Mutations of a helical minibinder against a clostridial MmcQ-like protein

Target, an MmcQ-like protein from Clostridia: MDLQKVRDYFLSKPGTVEDTPFRIPVPVFKVGDKMFGLINIHEPDKESINLKYPKDRIHDLRSVFAEIQPGYHMNKDNWNTVYLDGQLEEDFIFELIDISYDLVFKSLTKKKQKEISEMDI

Starting minibinder, 92 residues: SELERRIREYERQLRYYMGQLLSLLNQWSGFVDEYEEAEDANAAKGGKSEKDKRAMRKAKREMRKLEKKIRKILRKWEKVERKFRKAVREAQ

Backbone model:
Amino acid sequence: MDLQKVRDYFLSKPGTVEDTPFRIPVPVFKVGDKMFGLINIHEPDKESINLKYPKDRIHDLRSVFAEIQPGYHMNKDNWNTVYLDGQLEEDFIFELIDISYDLVFKSLTKKKQKEISEMDI
Amino acid sequence: SELERRIREYERQLRYYMGQLLSLLNQWSGFVDEYEEAEDANAAKGGKSEKDKRAMRKAKREMRKLEKKIRKILRKWEKVERKFRKAVREAQ
Repeated sequence: MDLQKVRDYFLSKPGTVEDTPFRIPVPVFKVGDKMFGLINIHEPDKESINLKYPKDRIHDLRSVFAEIQPGYHMNKDNWNTVYLDGQLEEDFIFELIDISYDLVFKSLTKKKQKEISEMDI
Repeated sequence: SELERRIREYERQLRYYMGQLLSLLNQWSGFVDEYEEAEDANAAKGGKSEKDKRAMRKAKREMRKLEKKIRKILRKWEKVERKFRKAVREAQ
């Protein structure tokens, strides 16, 4: 899976801003000033992303896909680490990004949601 | 060669420190998330939830502890990175 393609997909979501906390080259993606994604670049041959997922379905997801693990040092109840070097299809990875984005977007005030939607136009 | 051996040793150290930084950044990001969730919960209750305010303060304290660790390891990483760049230039 091409990391540039993943980064581009994150940035394609309306209102998304890329940040590099402490200037460490580990991109964090935010909508409405809230984090919804992170790219882990620890190992050149074992890249992964961290994404939010609904708490009531997160364990079911992990039980089906070996590439989807409890969030690496994050709140395991609502964060996954998704490894990109396995058999997960590109469209499925993008769907997981969409789910994480939607969870965070829906947590924003209605005013912010409207503002962000109008920016995309 | 000796120069090549030094370059490989620096690469190993850089990977080691970056692994530590990634772990710490993930932990820090997790507390950022907790802070933001508590902030939202407090706002939803009119800004008067002492429970949520305590959670915000706790998350912030943990973020500050992790920030200190991150800066310490980052300085070590940056020092080795400069030595690595110098060694690579010498090998050209």

The site on the target combined a largely nonpolar loop (P21, F22, I24, P25 and V26), a surface formed by strands (including K34, M35, N40 and K52) and a further loop bearing Y72. In the starting design, binder helix 1 lay across these features and supplied most of the contacts, while helix 2 met target F22 and I24. All structures and outcomes described here were computed, and none was measured. Each mutant was made from, and compared with, the best design up to that point, called the working design.

1. E37S replaced a glutamate on binder helix 1 that had no stable contact with the target. With this mutation, the binder was predicted to grip the target about as well as before. The serine found no partner either, which probably explained the indifference, and the working design was unchanged.

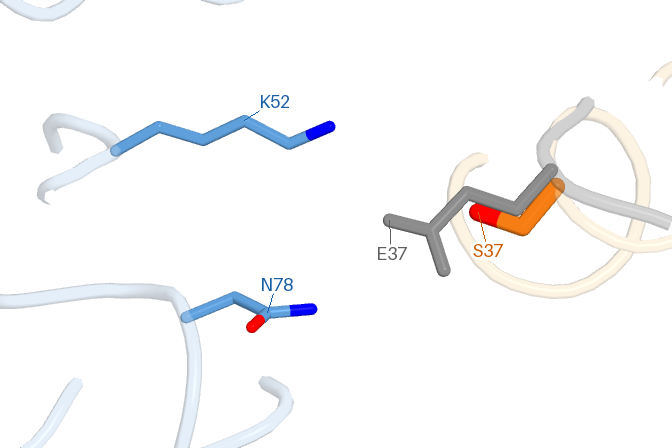
E37S near target K52 and N78, with the old side chain in gray, the new one in orange and target residues in blue. Throughout, dashed lines are the polar contacts of just the one model drawn; the text counts only contacts that most of the models share.

2. W28I replaced a helix 1 tryptophan that rested against target F22. Compared with the working design, the mutant ranked lower for predicted binding and was set aside. Isoleucine still reached target F22, and binder L25 gained target I24, but binder L22, S29 and R71 lost target N40, M35 and F22, respectively. The broad indole ring may have seated the helix in a way that a smaller, branched side chain could not.

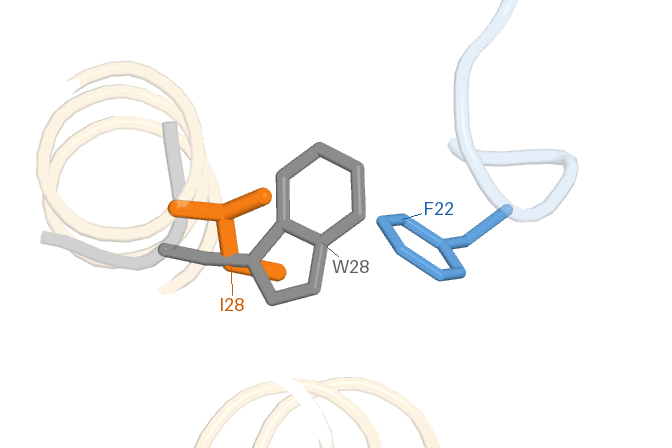
W28I beside target F22, with the old binder overlaid on the new pose.

3. G19H added a side chain to helix 1 where glycine had only grazed target H42 and Y72. With histidine installed, the design was expected to be an equivalent binder. The new ring lay against target Y72, but this contact apparently offered no net benefit, and glycine was retained.

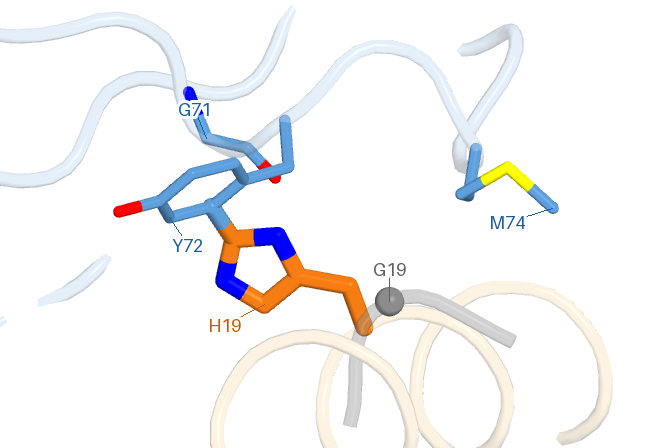
G19H with target G71, Y72 and M74, the old binder overlaid on the new pose.

4. W28K put lysine in place of the helix 1 tryptophan that lay against target F22. The computed consequence for complex formation was a large loss. The mutant could not be placed on the target with confidence, so its contacts could not be assessed. Taken with W28I, the result suggested that target F22 favored a large nonpolar neighbor and tolerated a charged one especially poorly. Tryptophan stayed.

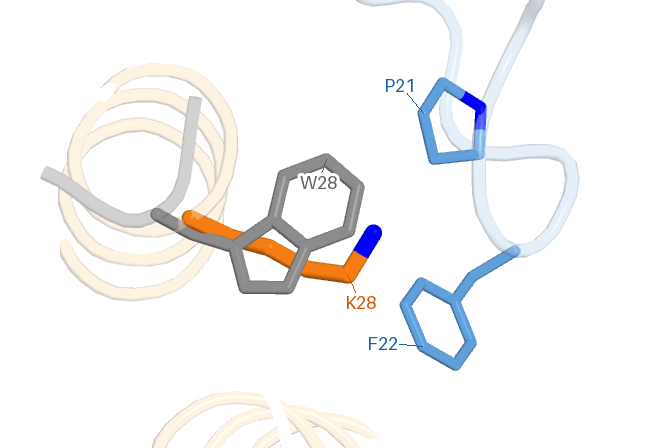
W28K with target P21 and F22.

5. Q27K changed a helix 1 glutamine that only brushed target H73. The modelled grip on the target was about the same, and the mutation was not kept. Lysine made no lasting contact, consistent with a position at the rim of the interface, where a polar side chain can remain in water.

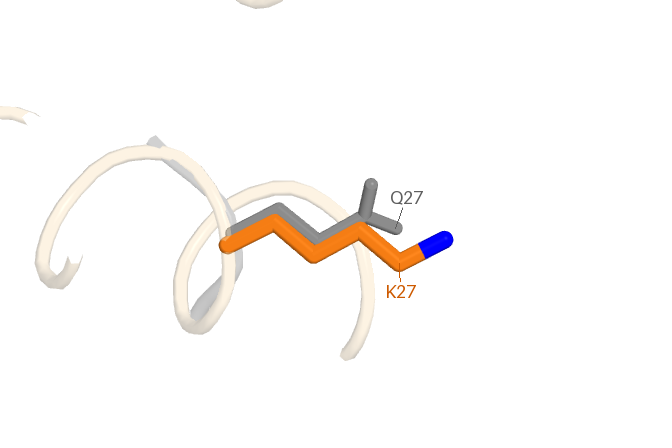
Q27K, with the old binder overlaid on the new pose and no target residue near enough to draw.

6. N26F exchanged a helix 1 asparagine, which leaned on target Y72, for phenylalanine. The mutant ranked far higher for predicted binding and became the working design. The ring packed among target M35, L38, N50, Y72 and W79, and the residue formed a backbone hydrogen bond to target N75. Binder L25 and Q27 gained target I24 and M74, respectively, while binder L22 lost target N40. Phenylalanine probably filled a largely hydrophobic hollow that the small, polar asparagine had left unoccupied.

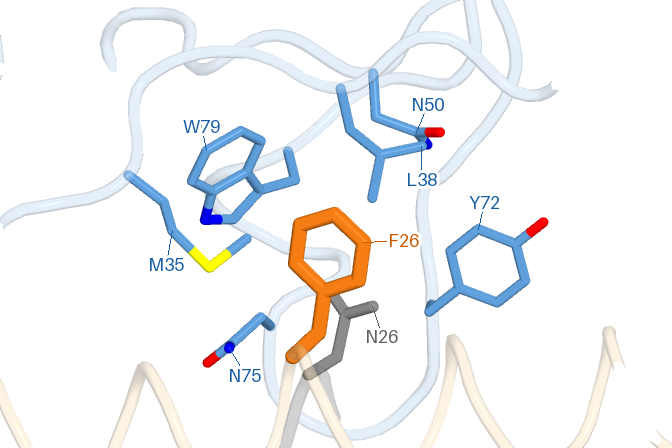
N26F with target M35, L38, N50, Y72, N75 and W79, the old binder overlaid on the new pose.

7. L25F enlarged a helix 1 leucine that touched target P21, F22, I24 and M35. The result was predicted to be an equivalent binder, so leucine remained. Phenylalanine kept target P21, F22 and I24 and reached V26 and V28 in place of M35. The pose shifted: binder L22 traded target V26 and L38 for H42, among other rearrangements. Gains around the larger ring seemed to be offset by losses elsewhere.

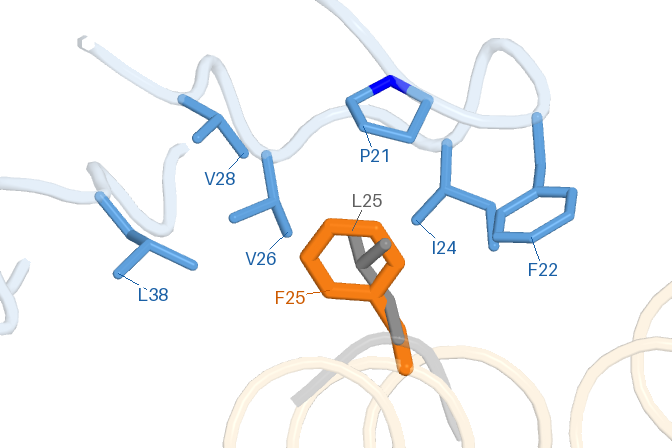
L25F with target P21, F22, I24, V26, V28 and L38, the old binder overlaid on the new pose.

8. M18S shortened a helix 1 methionine that lay against target P25 and H42. The predicted effect on complex formation was a large loss, and the mutant was dropped. Serine held no stable contact, and binder L22, L25 and F26 lost target V26, I24 and Y72, respectively. The long, nonpolar methionine probably anchored this end of the interface and thereby supported packing along the next turns of the helix.

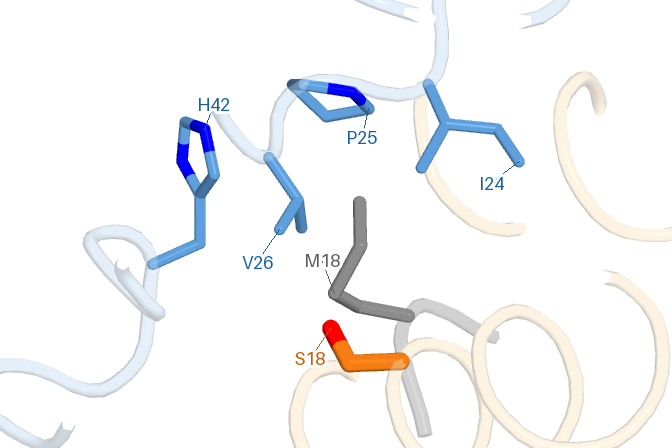
M18S with target I24, P25, V26 and H42.

9. L25M substituted a flexible, unbranched side chain for the leucine contacting target P21, F22, I24 and M35. This binder was predicted to grip the target less well and was not kept. Methionine touched target P21, I24 and V28 but not F22, and binder L22, F26 and Q27 lost target L38, Y72 and M74, respectively. Because both leucine and phenylalanine had reached target F22, its loss was a plausible contributor.

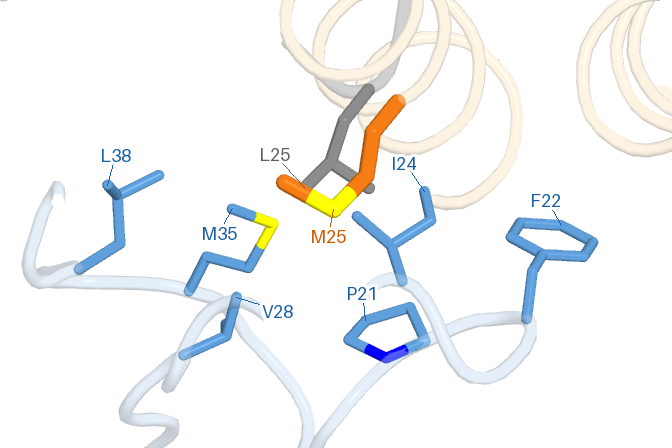
L25M with target P21, F22, I24, V28, M35 and L38.

10. Q27R replaced the helix 1 glutamine, which now rested on target M74. The mutant ranked about level with the working design for predicted binding. Arginine lay against target H73 instead, apparently trading one peripheral contact for another of similar worth. Glutamine was retained.

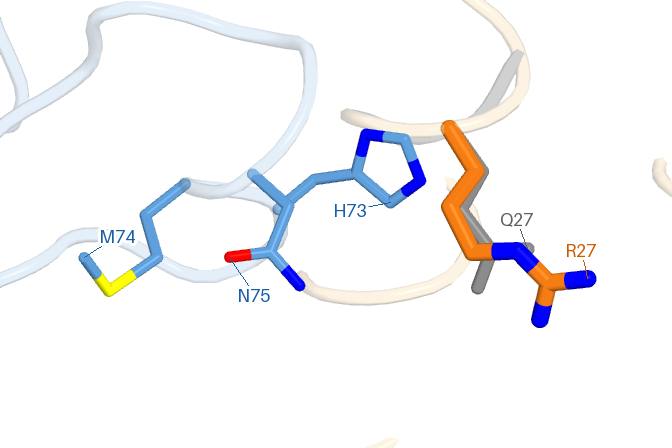
Q27R with target H73, M74 and N75.

11. E37D removed one methylene group from the helix 1 glutamate, which still lacked a stable target contact. With aspartate installed, the mutant was expected to be a superior binder, and it became the working design, now N26F/E37D. Aspartate formed a salt bridge with target K34, although binder L25 lost target M35. Since the charge was unchanged, the likely cause was geometry, with the shorter side chain holding its carboxylate where the lysine could meet it.

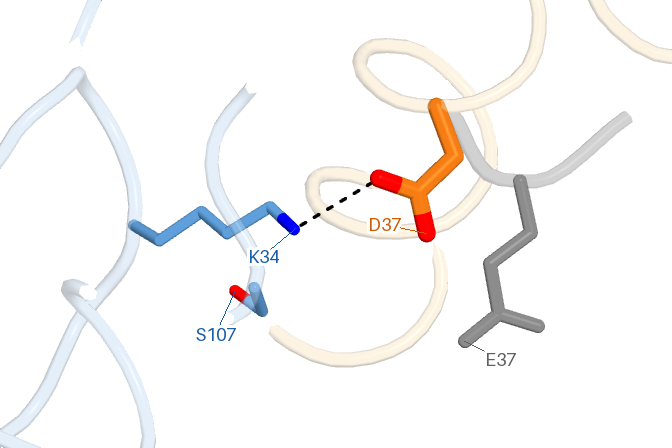
E37D with target K34 and S107.

12. D37Y put tyrosine in place of the aspartate paired with target K34. The computed consequence for complex formation was a loss, so aspartate stayed. Tyrosine found no steady partner, and the salt bridge between binder D40 and target K112 also disappeared, although binder L25 regained target M35. Of the residues tried at position 37, only aspartate had engaged the target, suggesting that both charge and length mattered.

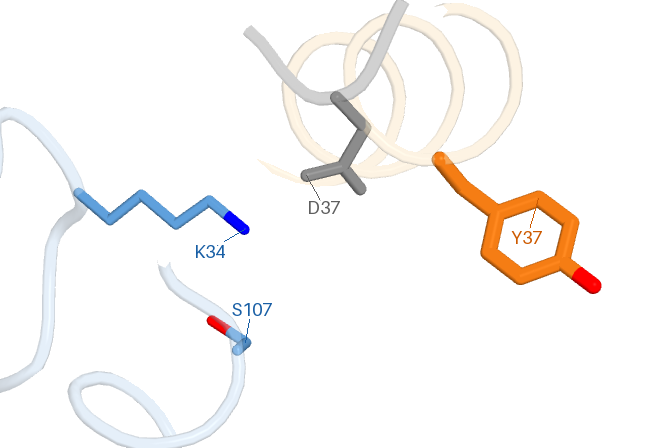
D37Y with target K34 and S107.

13. L74F enlarged a helix 2 leucine that only skimmed target F22, R23, I24 and P25. The predicted grip on the target was about the same, and the mutation was not adopted. Phenylalanine settled against target R23, I24 and P25, while binder M18 moved from target P25 to V26 and binder I70 lost target I24. The ring may largely have taken over surface that its neighbors already covered.

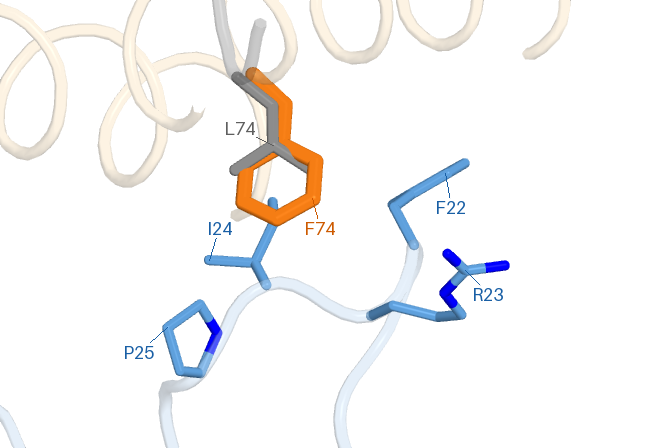
L74F with target F22, R23, I24 and P25.

14. R71Y replaced a helix 2 arginine in marginal contact with target F22. Against the working design, the mutant ranked about equally for predicted binding, and arginine remained. Tyrosine did pack against target F22, but may have added little because other binder residues already surrounded that ring.

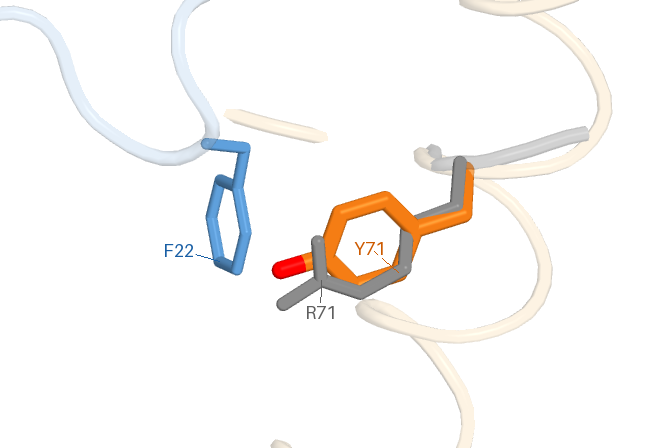
R71Y beside target F22.

15. D33S removed a binder helix 1 aspartate that touched target K34 and formed a salt bridge with target K52. The mutant was modelled as an equivalent binder and was not carried forward. Serine packed against target W79 and hydrogen-bonded to it. The pose shifted, with binder S23 gaining target H73 and binder F26 losing target M35, among other changes. The new interactions may have compensated for the lost salt bridge.

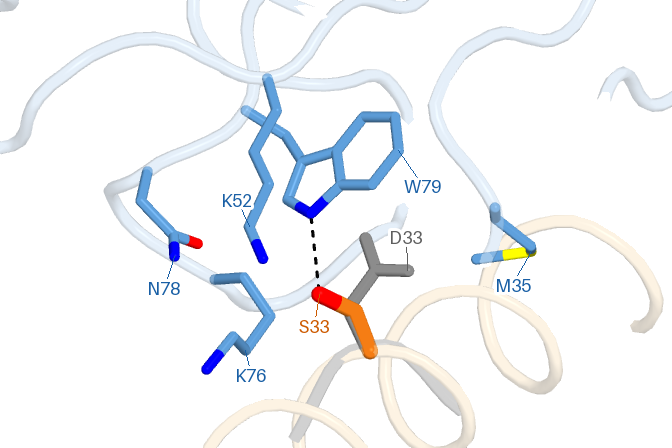
Binder D33S with target M35, K52, K76, N78 and W79, the old binder overlaid on the new pose.

16. S29Y introduced tyrosine at a helix 1 serine that sat against target M35. The predicted result for complex formation was a large loss, and serine was kept. Tyrosine reached target P21 and K30 as well as M35, but the salt bridges from binder D33 to target K52 and from binder D37 to target K34 were lost, as was the contact of binder Q27 with target H73. The bulky ring probably propped the following turns of the helix away from their partners.

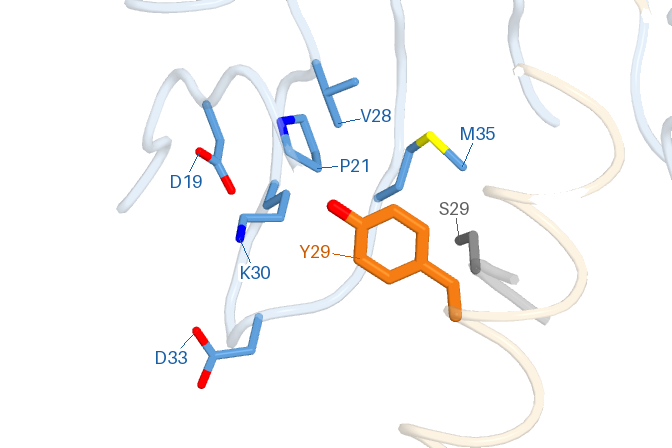
S29Y with target D19, P21, V28, K30, D33 and M35.

17. Q27K was tested again, now in the N26F/E37D background, where the glutamine lay against target H73. The binder was predicted to hold the target about as well as before, and glutamine stayed. Lysine touched both target H73 and M74, and binder R71 gained target F22. As with the earlier mutants at position 27, contacts along this edge appeared to count for little.

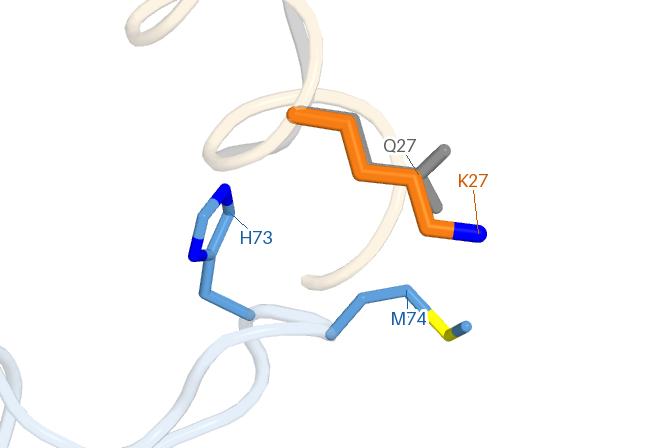
Q27K with target H73 and M74.

18. E36I replaced a helix 1 glutamate that formed a salt bridge with target K112 and lay close to the like charge of target D33. The mutant ranked higher for predicted binding and became the working design. Isoleucine packed against target D33 and K34, and binder R71 gained target F22. Relief of charge repulsion, together with the new packing, probably outweighed the loss of the salt bridge.

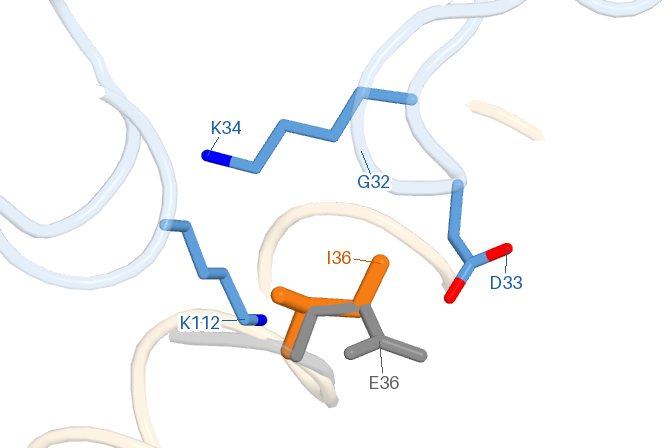
E36I with target G32, D33, K34 and K112.

The best design overall was N26F/E36I/E37D, which ranked far above the starting design for predicted binding and had a confidently modelled interface.

Final sequence: SELERRIREYERQLRYYMGQLLSLLFQWSGFVDEYIDAEDANAAKGGKSEKDKRAMRKAKREMRKLEKKIRKILRKWEKVERKFRKAVREAQ

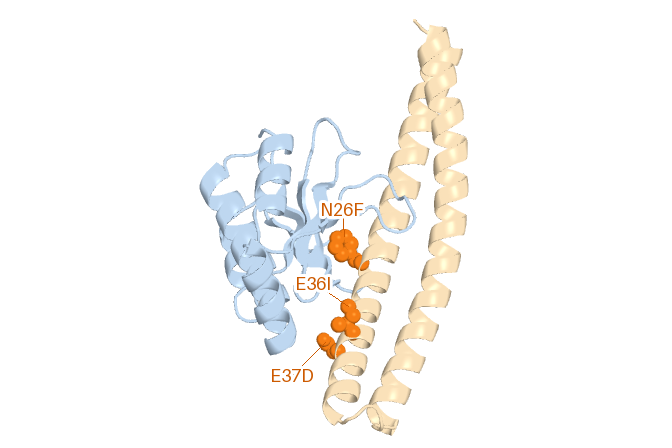
The whole final complex, with the target in pale blue, the binder in pale orange and side chains that differ from the start as orange spheres.

For this target, the predictions favored a hydrophobic core along binder helix 1. It called for an aromatic ring at position 26 against target M35, L38, N50 and W79, and a long nonpolar side chain at 18 against target I24, P25 and H42. Tryptophan at 28 and leucine or phenylalanine at 25 covered target F22. Binder L21 and L22, with E67, I70, R71 and W77 from helix 2, completed the packing around the same target loop, where additional aromatic rings at binder positions 71 or 74 brought no predicted gain.

Farther along helix 1, the predictions favored carefully placed charge: aspartate at 37 facing target K34, but uncharged isoleucine at 36 beside target D33. Binder D33 and D40 paired with target K52 and K112, respectively, although serine served about as well at 33, and positions 19 and 27 tolerated the changes tried. The changes to avoid, by these predictions, were a small polar residue at binder position 18, methionine at 25, a smaller or charged residue at 28, and a bulky ring at 29 or 37.